Student: What is the target here, and what surface does the binder meet?
Target sequence: MESPFRPYKSGALLHLRVTPNASRDSIEGCVMGMLRLKLRAIPAEGTANAACIRYLSKLFSLPKSRLEIVRGEKFREKWIWFKEVDQSVLNQQLDKILQAAE
Starting antibody, heavy chain variable domain (HC) and light chain variable domain (LC): VH: QVQLQQSGGGSVKPGGSLKLSCSASGFSITSYIMSWVRQTPEKRLEWVASMLSQSSPFYPDTVKGRFTISRDTVKNIVYLQMSSLRSEDTAMYYCVRNGSNDDYWGQGTTVTVSS VL: DVLLTQTPLSLPVSLGEQASISCRSSQSLLFSSGNSYLEWYLQKPGQSPKLLIYKASNRASGVPDRFSGSGSGTDFTLKISRVEAEDLGIYYCFQYNDFPETFGGGTKLEIK

Tutor: It is UPF0235 protein MNODULE_06625 from Nitrospirota, a member of a family whose function is uncharacterised. The site combines strands and loops. Target Arg6, Pro7, Leu13, Glu68, Arg71, Trp79, Trp81 and Lys83 lie in strands, while target Tyr8, Lys9, Ser10, Ser65, Arg66 and Glu84 lie in loops. So there are aromatic and greasy patches among many charges. Every structure and every outcome we discuss is computed by a structure prediction model; no assay has measured binding. Residues are numbered sequentially along each chain, not by an antibody scheme.

Student: Take HC S31D in CDR-H1 together with LC Y96D in CDR-L3. Where does this mutant land relative to the parent sequence?

Tutor: Far below it, by prediction, so the parent sequence stays as it is. In the parent, LC Tyr96 lies against target Lys9 and Trp81 and hydrogen-bonds to target Ser10, while HC Ser31 only grazes target Arg6 and Pro7. The mutant has no docking the model trusts, so its new contacts can't be read. Losing an aromatic ring beside Trp81 may matter, but the pair doesn't separate the two substitutions.

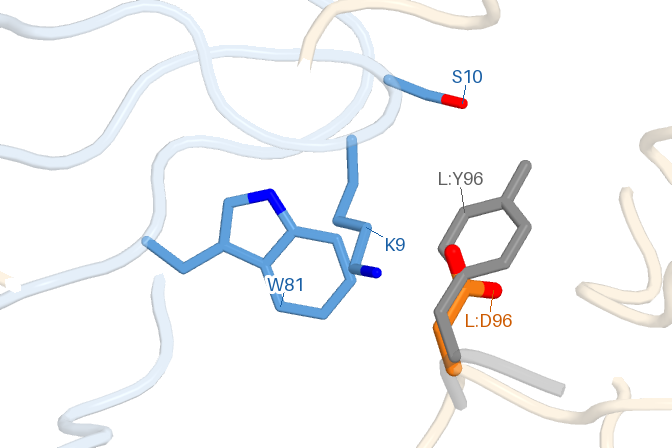
LC Y96D, with the old side chain gray, the new one orange and target residues Lys9, Ser10 and Trp81 blue. Here and below, any dashes link polar atoms that lie close in one sampled model; a bond that most other predictions lack is treated as absent in the text.

Student: Next, two CDR-H1 substitutions, HC T30Q and HC I33W. What happens to binding in this mutant?

Tutor: It likely goes down, by a large margin, and neither substitution is kept. HC Thr30 uses its backbone to hydrogen-bond with target Arg6, and HC Ile33 rests on target Arg6 and Leu13. With both changed, the predicted complex is no longer reliable. Tryptophan is much larger than isoleucine, so crowding at position 33 is a plausible cause, though T30Q could contribute.

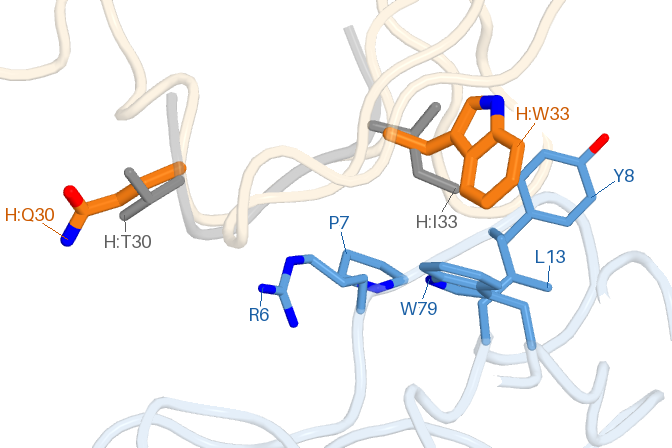
HC I33W and HC T30Q, with target residues Arg6, Pro7, Tyr8, Leu13 and Trp79.

Student: With HC S53P in CDR-H2, does the binder attach to the target better than before?

Tutor: No, it is predicted to attach much less well, and the parent sequence is unchanged. HC Ser53 is a small residue resting against target Trp79. No dependable pose remains with proline there. Proline stiffens the backbone, which may disturb the loop, and this mutant does isolate the substitution.

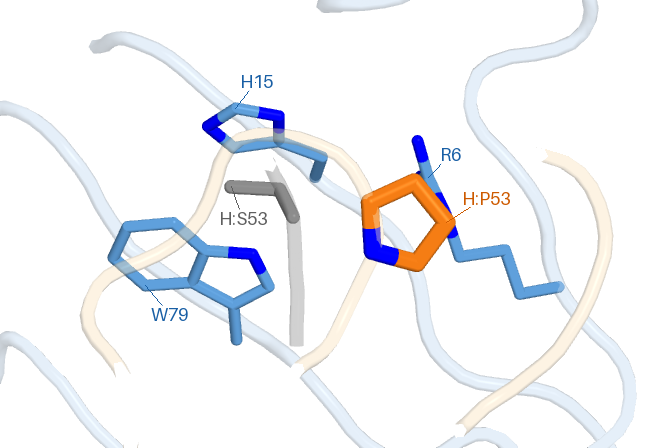
HC S53P, the mutant laid onto the parent's pose, with target residues Arg6, His15 and Trp79.

Student: Now HC P57I in CDR-H2 with LC Y37E in CDR-L1. Where does this mutant land?

Tutor: Above the parent sequence, by prediction, so both substitutions are carried forward. LC Tyr37 lay on target Trp81 and Glu84 and hydrogen-bonded to Glu84. LC Glu37 still touches Trp81 and now forms a salt bridge with target Lys83, although it also sits near the like-charged target Glu68. HC Pro57 gave a backbone hydrogen bond to target Arg71, and HC Ile57 has no lasting contact here. In CDR-H3, HC Ser100 and Asn101 gain hydrogen bonds around target Lys9 and Ser10. The new charge pairing may help, but the gain belongs to the pair.

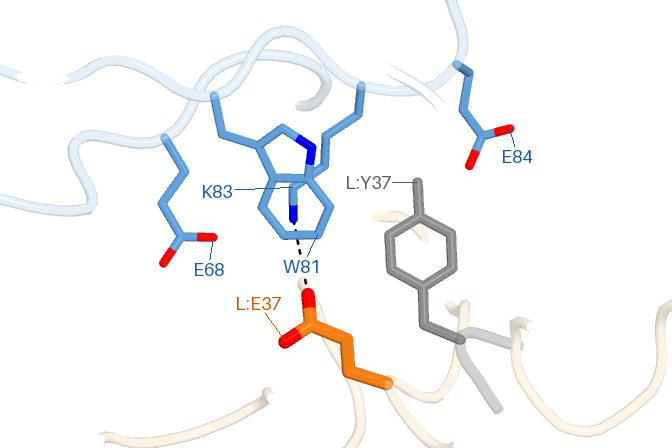
LC Y37E, with target residues Glu68, Trp81, Lys83 and Glu84.

Student: On that new parent, what does HC F58I in CDR-H2 do to binding?

Tutor: It likely goes down, and Phe58 stays. Both the old phenylalanine and the new isoleucine lie on target Arg71, so the direct contact doesn't explain the drop. Elsewhere, HC Leu52 loses its backbone hydrogen bond to target Arg6, and HC Ser100 loses hydrogen bonds to target Lys9 and Ser10. HC Ile57 does regain a backbone hydrogen bond to Arg71. Why a change at 58 should shift these is unclear.

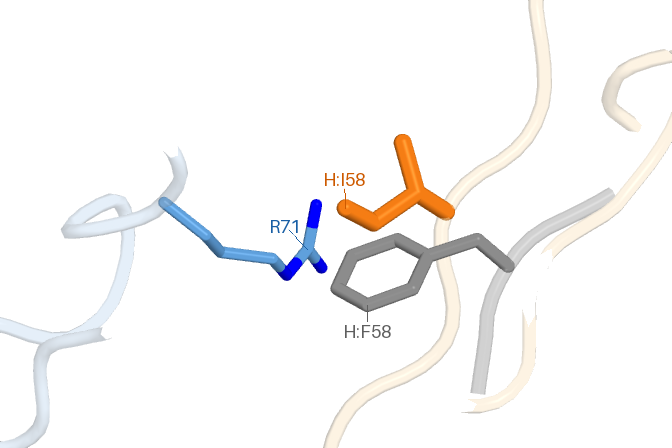
HC F58I, with target residue Arg71.

Student: What about LC K55V in CDR-L2 plus LC Y96L in CDR-L3? Does the binder attach better?

Tutor: No, the prediction is that it attaches far less well, and neither is adopted. LC Lys55 makes a salt bridge with target Glu84, which uncharged valine can't replace. LC Tyr96 covers target Lys9 and Trp81, and leucine is greasy but not aromatic. Either loss could weaken the interface. The mutant gives no credible pose, so their shares remain unknown.

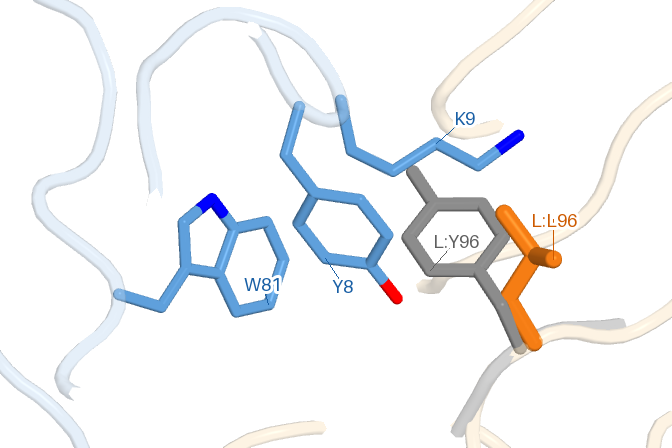
LC Y96L, the mutant laid onto the parent's pose, with target residues Tyr8, Lys9 and Trp81.

Student: HC N98F sits in CDR-H3. Where does that mutant land relative to the parent sequence?

Tutor: Far below it, in the model's ranking, so Asn98 remains. HC Asn98 has only a marginal contact with target Pro7, so little is lost directly. The likelier problem is what arrives: phenylalanine is bulkier and greasier. That is an inference, since the model can't place the mutant with confidence.

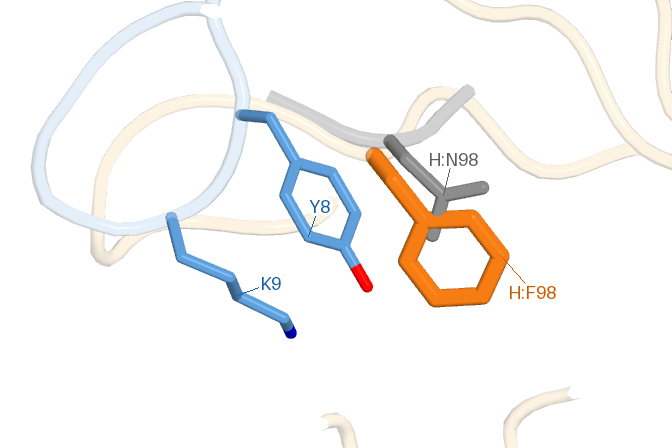
HC N98F, with target residues Tyr8 and Lys9.

Student: What happens to binding with HC L52G in CDR-H2?

Tutor: It likely goes down sharply, and Leu52 is retained. HC Leu52 lies on target Leu13 and Trp79, and its backbone hydrogen-bonds to target Arg6. Glycine has no side chain to cover that nonpolar patch, which probably explains much of the loss. The predicted docking falls apart from this substitution alone.

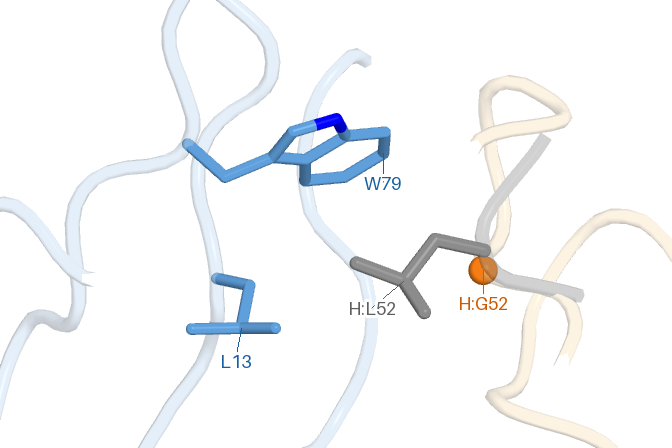
HC L52G, the mutant laid onto the parent's pose, with target residues Leu13 and Trp79.

Student: Here are three at once: HC I33T, HC F58L and LC F31G, the last in CDR-L1. Does the binder attach better than before?

Tutor: No, it is expected to attach less well, and the parent sequence stands. HC Ile33 rested on target Arg6 and Tyr8, whereas Thr33 only brushes Arg6. LC Phe31 lay against target Glu68 and Lys83, and Gly31 has no lasting contact. HC Leu58 still covers Arg71 as Phe58 did. HC Leu52 and Ser53 also come away from target Trp79, while nearby CDR-H2 residues pick up target Met32 and His15. Less nonpolar surface at 33 and 31 may contribute, but the three can't be separated.

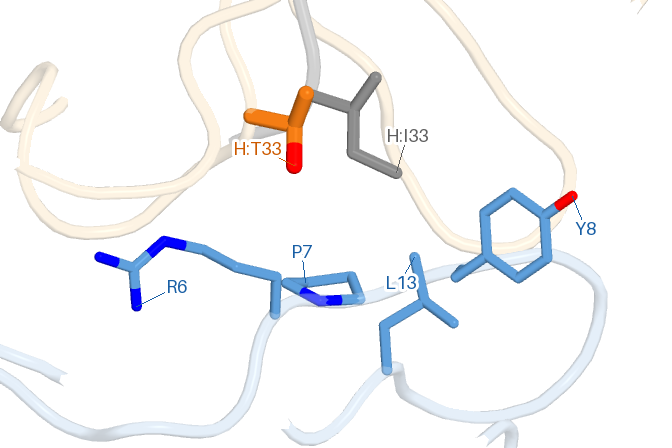
HC I33T, with target residues Arg6, Pro7, Tyr8 and Leu13.

Student: LC N35R in CDR-L1 puts a positive charge near target Glu84. Where does it land?

Tutor: On par with the parent sequence, by prediction, so Asn35 is kept. LC Asn35 hydrogen-bonds to target Glu84. Arginine has the opposite charge to Glu84, yet the model shows it making only slight contact, not a salt bridge. Complementary charge doesn't guarantee a pairing.

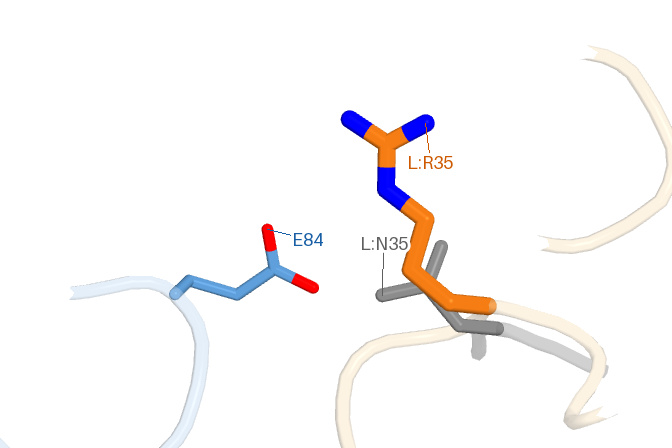
LC N35R, with target residue Glu84.

Student: Back to CDR-H1 with HC I33Y alone. What happens to binding?

Tutor: It likely drops a long way, and Ile33 stays. That residue sits on target Arg6 and Tyr8, and the tyrosine mutant has no pose worth trusting. Tyrosine is larger than isoleucine and carries a polar hydroxyl, so a poor fit is the simplest inference.

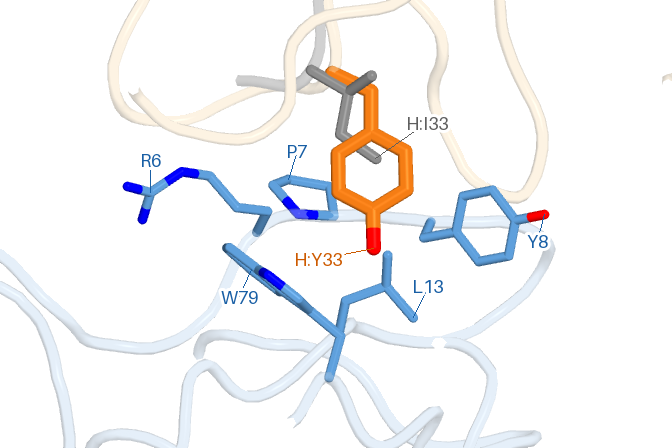
HC I33Y, the mutant laid onto the parent's pose, with target residues Arg6, Pro7, Tyr8, Leu13 and Trp79.

Student: And HC I33V at the same position? Does the binder attach better?

Tutor: Yes, it is predicted to attach better, and Val33 joins the parent sequence. HC Val33 keeps touching target Tyr8 but leaves Arg6. HC Ile57 regains its backbone hydrogen bond to target Arg71, and HC Asn98 now meets Tyr8. Some contacts go too, including HC Ser53 on target Trp79. Valine is slightly smaller than isoleucine and still nonpolar, which may suit this spot.

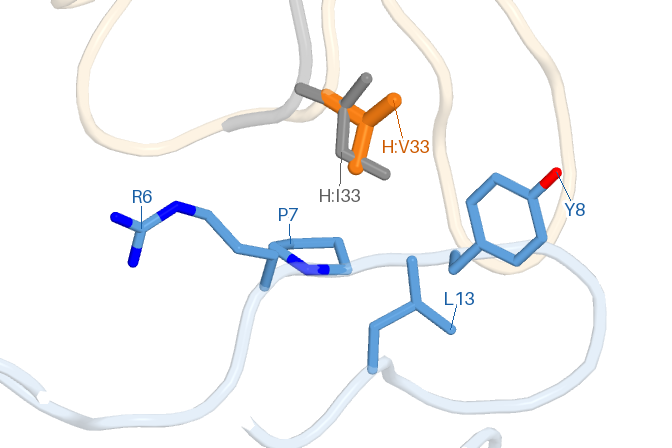
HC I33V, with target residues Arg6, Pro7, Tyr8 and Leu13.

Student: Try HC S31Y in CDR-H1 with LC Y96Q in CDR-L3. Where does this mutant land?

Tutor: Far below the parent sequence, the model suggests, so both are dropped. LC Tyr96 lies against target Lys9, Ser10 and Trp81, and its backbone hydrogen-bonds to target Lys83. Glutamine is polar but has no ring to set against Trp81. HC Ser31 again has only a fringe contact, where tyrosine adds bulk. With no convincing pose, the blame can't be divided.

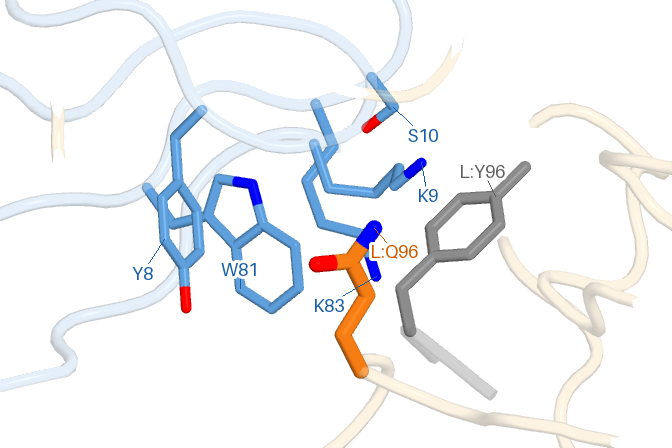
LC Y96Q, the mutant laid onto the parent's pose, with target residues Tyr8, Lys9, Ser10, Trp81 and Lys83.

Student: What does LC E101V in CDR-L3 do to binding?

Tutor: It likely falls steeply, and Glu101 is retained. LC Glu101 sits against target Tyr8, and in the starting design it hydrogen-bonds to that residue. Valine removes both charge and hydrogen-bonding ability, a reasonable explanation for a mutant that no longer docks dependably.

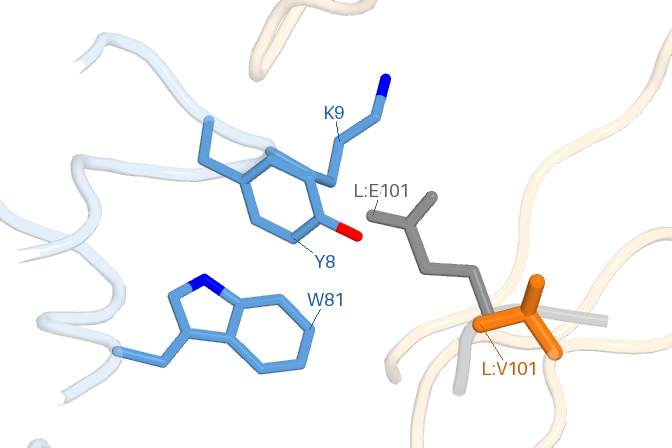
LC E101V, the mutant laid onto the parent's pose, with target residues Tyr8, Lys9 and Trp81.

Student: Now HC F58I, LC F31G and LC N97R, the last in CDR-L3. Does the binder attach better than before?

Tutor: Yes, better by prediction, and all three enter the parent sequence. LC Asn97 had a backbone hydrogen bond to target Lys83. LC Arg97 instead forms a salt bridge with target Glu68, though it lies near the like-charged Lys83. LC Phe31 covered target Ser65, Arg66, Lys83 and Glu84, and Gly31 barely meets Lys83. HC Ile58 stays on target Arg71, and HC Ser55 gains a hydrogen bond to target Glu77. The new salt bridge may offset lost contacts, but the trio isn't separated.

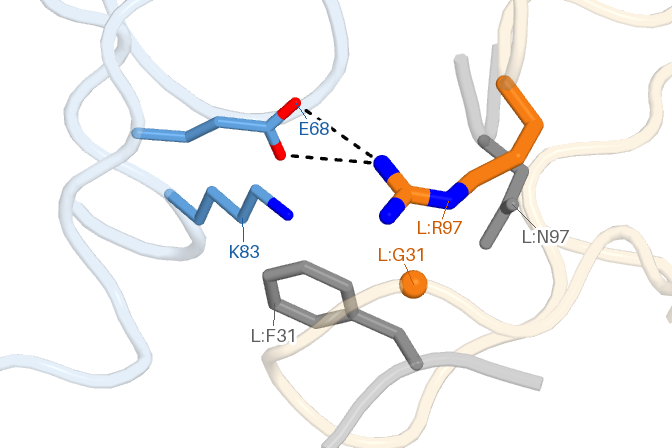
LC F31G and LC N97R, the old binder laid onto the new pose, with target residues Glu68 and Lys83.

Student: Which sequence is the overall best, and how does it compare with the start?

Tutor: That mutant is the overall best, and it is predicted to bind far better than the starting design. It carries HC I33V, P57I and F58I, and LC F31G, Y37E and N97R.
Best design: VH: QVQLQQSGGGSVKPGGSLKLSCSASGFSITSYVMSWVRQTPEKRLEWVASMLSQSSIIYPDTVKGRFTISRDTVKNIVYLQMSSLRSEDTAMYYCVRNGSNDDYWGQGTTVTVSS VL: DVLLTQTPLSLPVSLGEQASISCRSSQSLLGSSGNSELEWYLQKPGQSPKLLIYKASNRASGVPDRFSGSGSGTDFTLKISRVEAEDLGIYYCFQYRDFPETFGGGTKLEIK

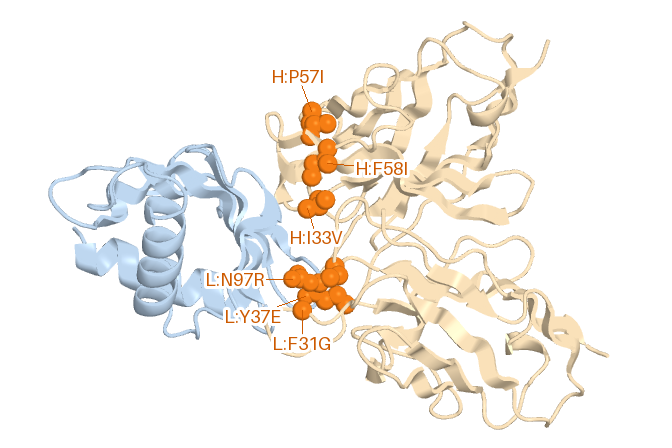
The whole complex, target pale blue and binder pale orange, with the side chains that differ from the start as orange spheres.

Student: So what does this target want from a binder?

Tutor: The predictions favor a nonpolar side chain at HC 52, over target Leu13 and Trp79, and a small, non-proline residue at HC 53. HC 33 favors compact and nonpolar: valine beats isoleucine, tyrosine fails alone, and tryptophan and threonine fail in company. Keep HC Asn98 rather than a bulky aromatic.

On the light chain, keep Glu101 by target Tyr8. Tyr96 looks important beside Lys9 and Trp81, since Asp, Leu and Gln all fail there, though always with a partner substitution. Lys55 pairs with Glu84, but its loss was tested only alongside Y96L. Acid at 37, facing Lys83, and arginine at 97, facing Glu68, both appear in improved groups, so their separate value is unproven. At 35, asparagine and arginine look equivalent.

Two positions depend on context. HC F58I lowers the prediction alone but belongs to a later gain, and LC F31G appears in both a losing and a winning group. Avoid bulk at HC 33, glycine at HC 52, and trusting opposite charges to pair without checking the modelled contact.